# A nanobody against a response regulatory domain

The surface this nanobody covers spans two helices and nearby loops of a response regulatory domain-containing protein from Pseudomonadota, mixing hydrophobic side chains with glutamates. All structures and outcomes here are computed rather than measured.

Target: MSARILIVDDEDIVVRSCLRILAGSDYAVDVARGGAEALEKINETAYDVLLVDIMMPLINGLEVLEHVKQTRPDSEVIILTGLSQSKTALRARELGAFAYLPKPFEPEEIRGLIAQALARRRAAGERPAP

Starting nanobody: QVQLQESGGGLVQAGGSLRLSCAASGTTSSIFSAGWYRQAPGKERELVAGIYNDGSTYYADSVKSRFTISRDNAKNTVYLQMNSLKPEDTAVYYCAAIKRGPGYSTYWGQGTQVTVSS

In silico complex, binder last:
């Protein structure tokens, strides 16, 4: 019923900000405090949208994105990062990210991107086969 | 199916050293990265050191310059050299490996206790 959202970030302040932004929404929100925990949660639960920070040790957000698209291709990934590098944004697009959003961001940017990602999931599920 | 076995833990005086080993068995090809986590009583598990397949490394600020991660690919073993140990380093230390396949999978060891007495 409720869309399931996973927040993946190893920084507590970012996680708390995202939880605060989404608190008024009718989403089921889970948290992973790093890439290894994210892999475990993704394998156990099908999320509709993932908010994934790039800069995490051991396995970064691009590898998490790759994992999601290979094992949960219907899930949409929004990459969040403090880095503004065209090579990283291009790689995220090549791996199938829905969006790439630099930090800091406004609450409406996150809410809007999640809504757009959910709409894309609905449209993809309604498309007729060729 | 990767199995990880830690060894090298124990009791040591503050200022001392220990070397932890993590031996990997099973299908160890495609290991993407490995690391050492620790968990003290009542605390969340934290990553203290990591090593990637290209040889680059990561260290938490609390252990920088004191801990060194390394690996021996011929033995499928990852090491954590812990020098200048402090009572705050007391924890169960877990080896973890991330294996690349169609996606990524995380494997954990069972943990080894490190106790640093003052």
């Amino acid at each position: 019923m409720s869309a399931r959202i996973l927040i993946v970030d190893d920084e507590d302040i970012v996680v708390r900000s995202c939880l605060r932004i989404l608190a008024g929404s009718d989403y089921a929100v889970d948290v992973a405090r790093g890439g290894a925990e994210a892999l475990e949660k993704i394998n156990e639960t099908a999320y509709d949208v993932l908010l994934v920070d790039i800069m995490m040790p051991l396995i970064n957000g691009l590898e998490v994105l790759e994992h999601v698209k290979q094992t949960r291709p219907d899930s949409e990934v929004i990459i969040l990062t403090g880095l503004s590098q065209s090579k990283t944004a291009l790689r995220a697009r090549e791996l199938g990210a829905f969006a790439y959003l630099p930090k800091p961001f406004e609450p409406e940017e996150i809410r809007g991107l999640i809504a757009q990602a959910l709409a894309r999931r609905r449209a993809a599920g309604e498309r007729p086969a060729p | 199916q990767v199995q990880l076995q830690e060894s090298g833990g124990g009791l040591v005086q503050a200022g001392g050293s220990l070397r932890l080993s993590c031996a990997a068995s099973g299908t160890t090809s495609s290991i993407f990265s490995a690391g050492w986590y620790r968990q003290a009583p009542g605390k969340e598990r934290e990553l203290v050191a990591g090593i990637y397949n290209d040889g680059s490394t990561y260290y938490a600020d609390s252990v920088k310059s004191r801990f060194t991660i390394s690996r021996d690919n011929a033995k499928n073993t990852v090491y954590l050299q812990m020098n200048s140990l402090k009572p705050e380093d007391t924890a169960v230390y877990y080896c973890a490996a991330i294996k690349r396949g169609p996606g990524y999978s995380t494997y954990w060891g069972q943990g080894t206790q490190v106790t640093v007495s003052s």

Numbering runs sequentially along each chain, not by an antibody scheme. Every round edits the nanobody and is compared with the baseline, the best design so far.

## Round 1: Y104K and T106E

This pair is a large predicted setback, leaving no reliable pose. In the baseline, CDR3's Tyr104 lies against the target's Leu39, Ile59, Glu63, Glu66 and His67 and hydrogen-bonds to Glu66, while Thr106 grazes Ala36 and Leu39. Both edits bring charge to partly hydrophobic surroundings, which may be costly.

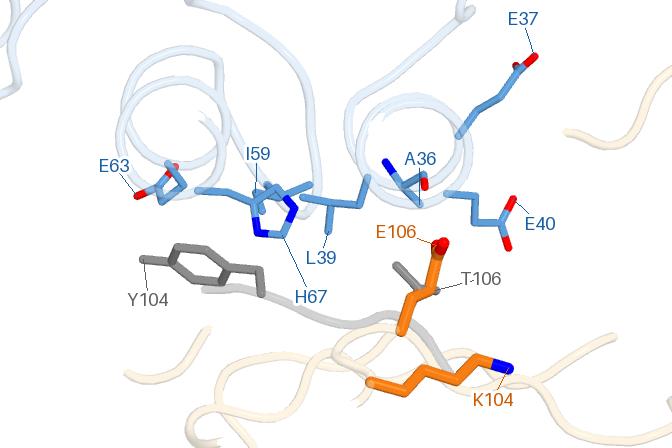
Y104K and T106E overlaid on the earlier pose near Leu39, Glu40 and His67, with old side chains gray, new ones orange and target residues blue. The close-ups each come from a single predicted structure, whose polar contacts are dashed; the description keeps to bonds found in a majority of the models.

## Round 2: Y58M and I98L

With these edits, the nanobody is predicted to hold far less firmly, and its placement becomes uncertain. Tyr58 in CDR2 rests on the target's Pro57, and Ile98 in CDR3 meets Leu39, Leu58 and Ile59. Both replacements are hydrophobic, so shape may matter here.

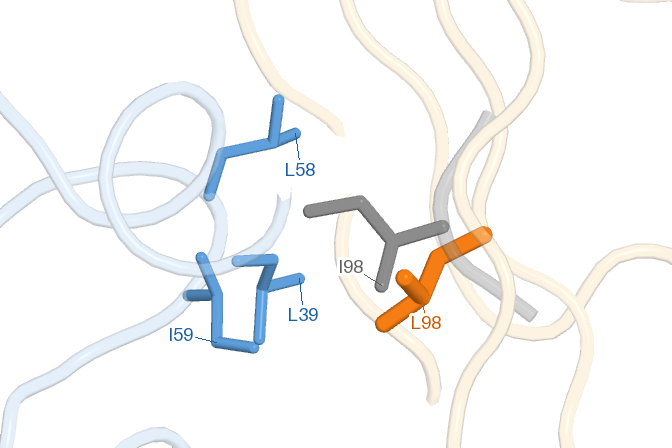
I98L overlaid on the earlier pose beside Leu39, Leu58 and Ile59.

## Round 3: S33L and R100L

This variant is expected to bind much more weakly, with no dependable pose. Ser33 in CDR1 hydrogen-bonds to the backbone of the target's Leu58, and Arg100 in CDR3 forms a salt bridge with Glu66. A leucine side chain can do neither.

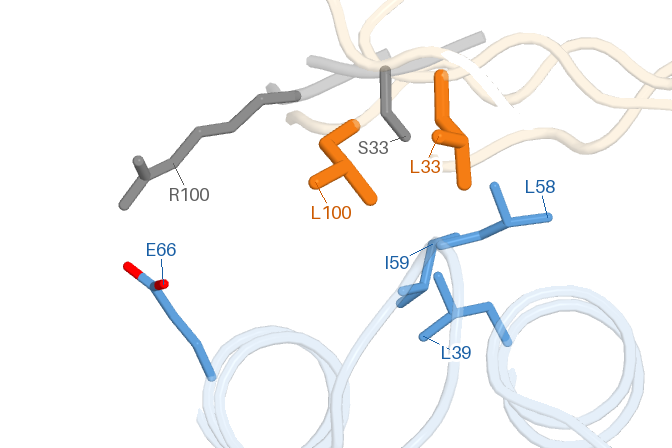
S33L and R100L with the target's Leu58, Ile59 and Glu66.

## Round 4: S33I and R100N

The prediction is strongly unfavorable, again without a settled pose. Isoleucine lacks serine's hydroxyl, and asparagine, though polar, lacks the reach and charge that pair arginine with the target's Glu66.

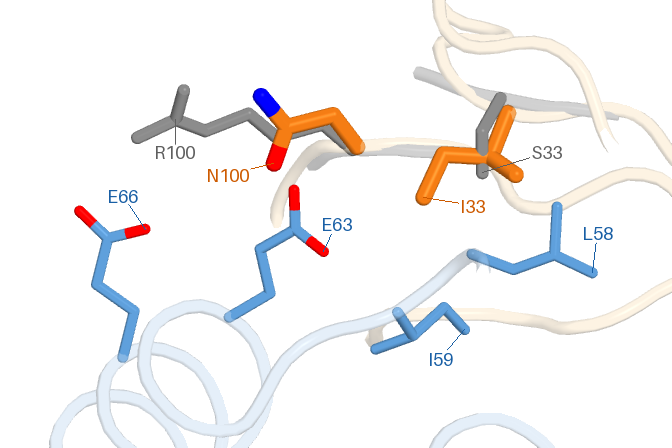
S33I and R100N with the target's Leu58, Glu63 and Glu66.

## Round 5: G50E and I98F

These edits amount to a major modelled setback, and the nanobody cannot be placed reliably. Gly50 in CDR2 just brushes the target's Leu58. Glutamate could put a charge against that leucine, while phenylalanine may fit poorly in Ile98's space.

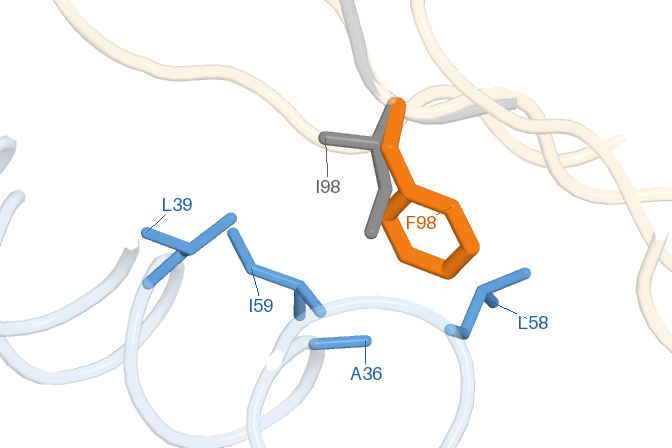
I98F overlaid on the earlier pose near Leu39, Leu58 and Ile59.

## Round 6: G50S and G103A

The computed grip is far looser, with no trustworthy pose. The backbone of Gly103 in CDR3 hydrogen-bonds to the target's Gln70. Even small side chains can crowd a glycine site or restrict its backbone, and either edit could be responsible.

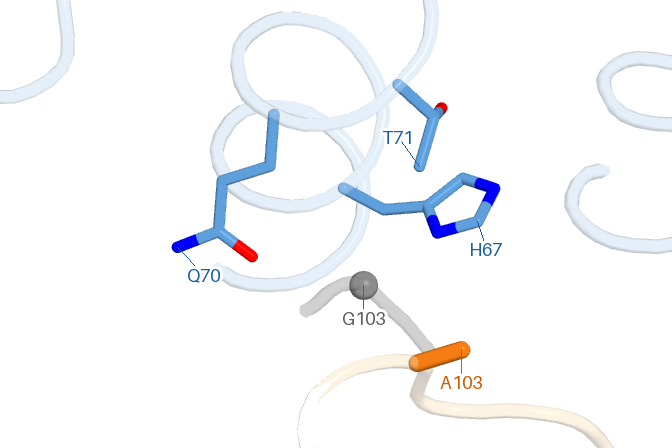
G103A overlaid on the earlier pose beside His67, Gln70 and Thr71.

## Round 7: A34T and P102Y

This nanobody is predicted to bind more strongly and becomes the baseline. Where Pro102 only skimmed the target's Gln70, Tyr102 hydrogen-bonds to that residue's backbone and lies against Gln70 and Thr71. Thr34, like the alanine, hardly reaches Leu58. Elsewhere, the nanobody's Tyr37 loses its packing on Leu58, and Ile98 on Leu39 and Leu58. Tyrosine is the likelier source of the gain, but is not tested alone.

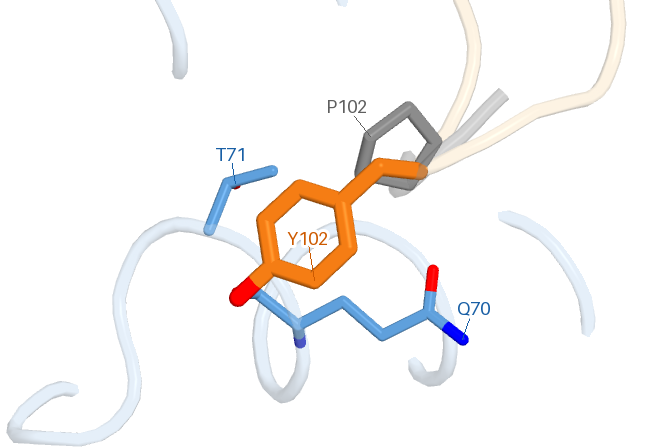
P102Y beside the target's Gln70 and Thr71.

## Round 8: G35N and G50R

The modelled effect is sharply unfavorable, and no clear pose emerges. Both nanobody glycines lightly touch the target's Leu58, so larger polar side chains may take up room that the leucine needs.

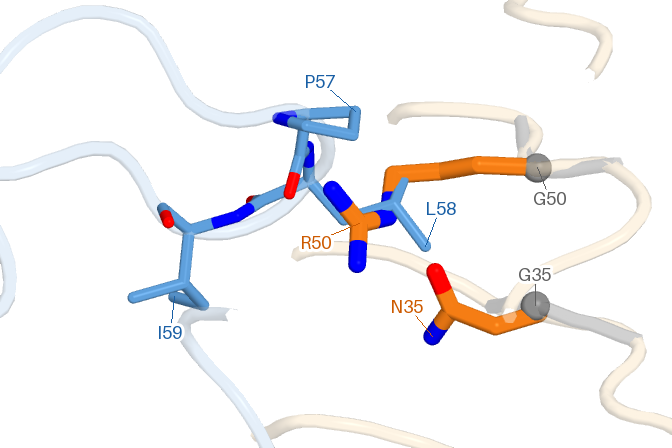
G35N and G50R overlaid on the earlier pose near Pro57, Leu58 and Ile59.

## Round 9: F32I and T106A

The pair is a predicted improvement, and both edits carry forward. Ala106 settles against the target's Ala36, whereas threonine only grazed Leu39, so a nonpolar side chain may suit this spot. In CDR1, Ile32 merely brushes Leu58 and Glu63, giving up phenylalanine's packing on Glu63. The contacts show no obvious benefit from that exchange.

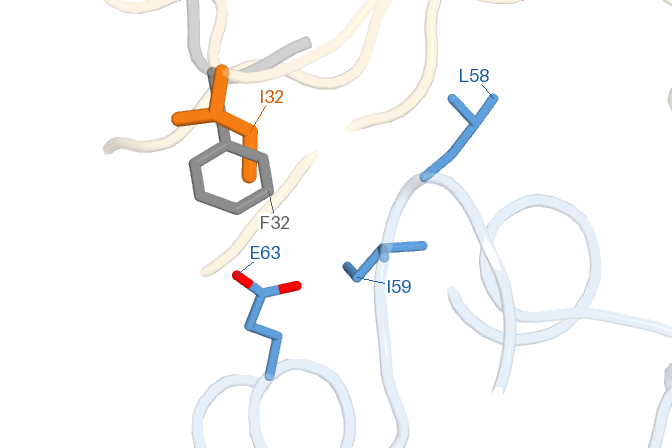
F32I near the target's Leu58, Ile59 and Glu63.

## Round 10: R100E and Y104F

With these edits, the predicted hold weakens, so the baseline stays. Glu100 loses the salt bridge and finds no stable partner, as one might expect of an acid near the target's Glu66. Phe104 keeps most of the ring's packing and the backbone hydrogen bond to His67, but has no hydroxyl for Glu66. Both polar links to that glutamate go together.

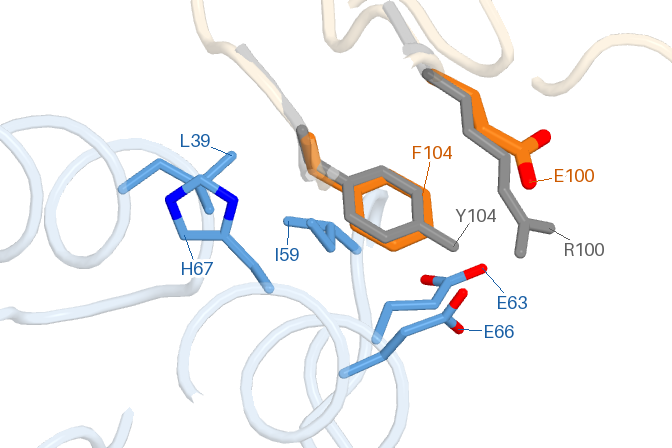
R100E and Y104F with the target's Leu39, Glu66 and His67.

## Round 11: G35N and G103S

Computed binding is much weaker, with the pose in doubt. Asparagine may crowd the target's Leu58, and serine may disturb the backbone that bonds to Gln70. Each position has now been changed twice with the same result, though never alone.

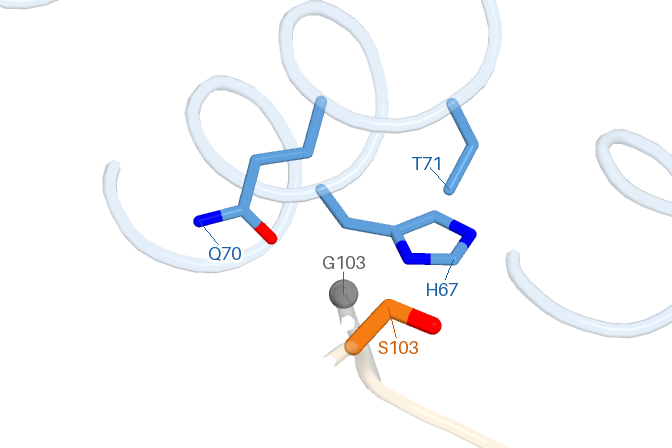
G103S near the target's His67, Gln70 and Thr71.

## Round 12: I98A and Y102P

The prediction is heavily unfavorable and offers no convincing pose. Alanine is probably too short to reproduce Ile98's current packing on the target's Ala36 and Ile59, and proline lacks the hydroxyl Tyr102 can offer Gln70. The starting design has a defined pose with Pro102, which casts more suspicion on I98A.

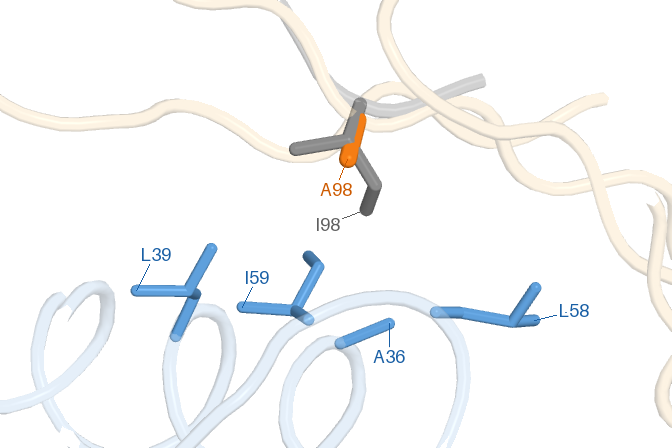
I98A near the target's Ala36, Leu58 and Ile59.

## Round 13: Y102L and Y104I

This is a predicted setback, and the baseline stands. Leu102 only skims the target's Gln70. Ile104 retains much of the packing and the backbone bond to His67, but loses Glu66. The nanobody's Ser33 also lets go of Leu58, and Gly103 loses its bond to Gln70, suggesting that the tyrosines help seat the wider interface.

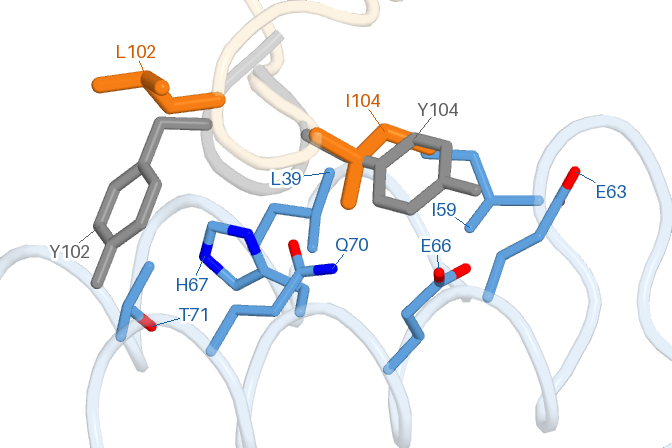
Y102L and Y104I with the target's Glu66, His67 and Gln70.

## Round 14: S33R and R100Y

The nanobody's modelled hold is far weaker, with no reliable placement. Arginine may be too bulky for Ser33's place against the target's Leu58, and tyrosine cannot form the salt bridge to Glu66. Since round 10 keeps a pose without Arg100, the serine may be the more sensitive position.

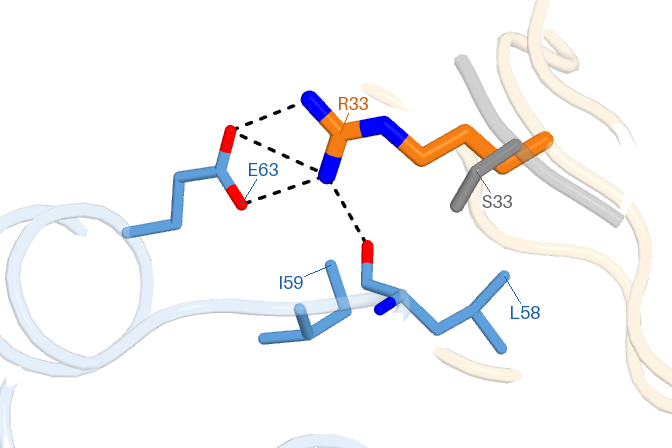
S33R near the target's Leu58, Ile59 and Glu63.

## Round 15: S105R and A106I

This variant is expected to bind more strongly and becomes the baseline. Ile106 packs against the target's Ala36, as alanine did, but offers more hydrophobic surface. Arg105 makes no lasting contact where serine brushed Leu39, and the nanobody's Tyr104 loses its packing on Ile59. The larger side chain at 106 may help, but the contacts do not clearly explain the gain.

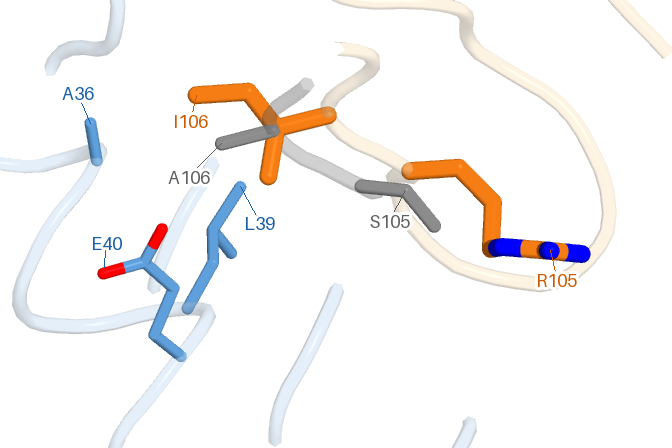
S105R and A106I near the target's Ala36, Leu39 and Glu40.

## What this target wants

The best design comes from round 15 and carries F32I, A34T, P102Y, S105R and T106I. It is predicted to bind far better than the start, with a confidently modelled interface.

Final nanobody: QVQLQESGGGLVQAGGSLRLSCAASGTTSSIISTGWYRQAPGKERELVAGIYNDGSTYYADSVKSRFTISRDNAKNTVYLQMNSLKPEDTAVYYCAAIKRGYGYRIYWGQGTQVTVSS

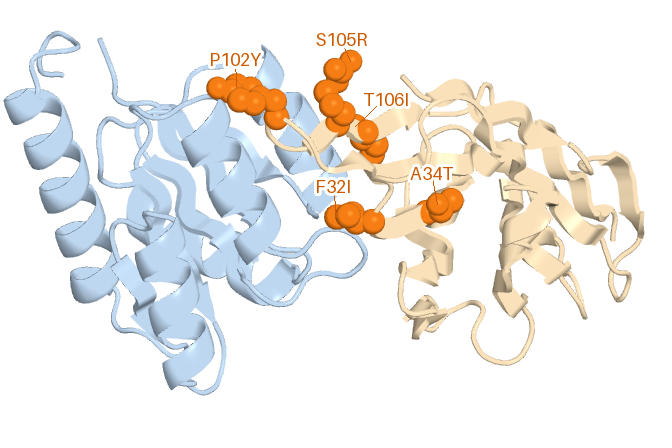
The final complex, with the target pale blue, the nanobody pale orange and side chains that differ from the start as orange spheres.

The predictions favor enclosing the target's Pro57–Leu58–Ile59 loop with the nanobody's aromatic and aliphatic Tyr37, Leu47, Tyr52, Tyr58 and Ile98, while Ser33 and Tyr52 hydrogen-bond to the Leu58 backbone. On the helices, they favor Tyr104's ring and hydroxyl, Arg100's positive charge at the target's Glu66, and a nonpolar residue at 106 against Ala36. The nanobody's Trp108, never edited, adds a hydrogen bond to the target's Glu40. Tyrosine also appears to suit position 102, although it is not among the final model's main contacts.

Because every edit comes paired, the cautions are inferences. The predictions argue against enlarging the nanobody's Ser33 or its glycines at 35, 50 and 103, reshaping Ile98, or giving up the polar links to the target's Glu66.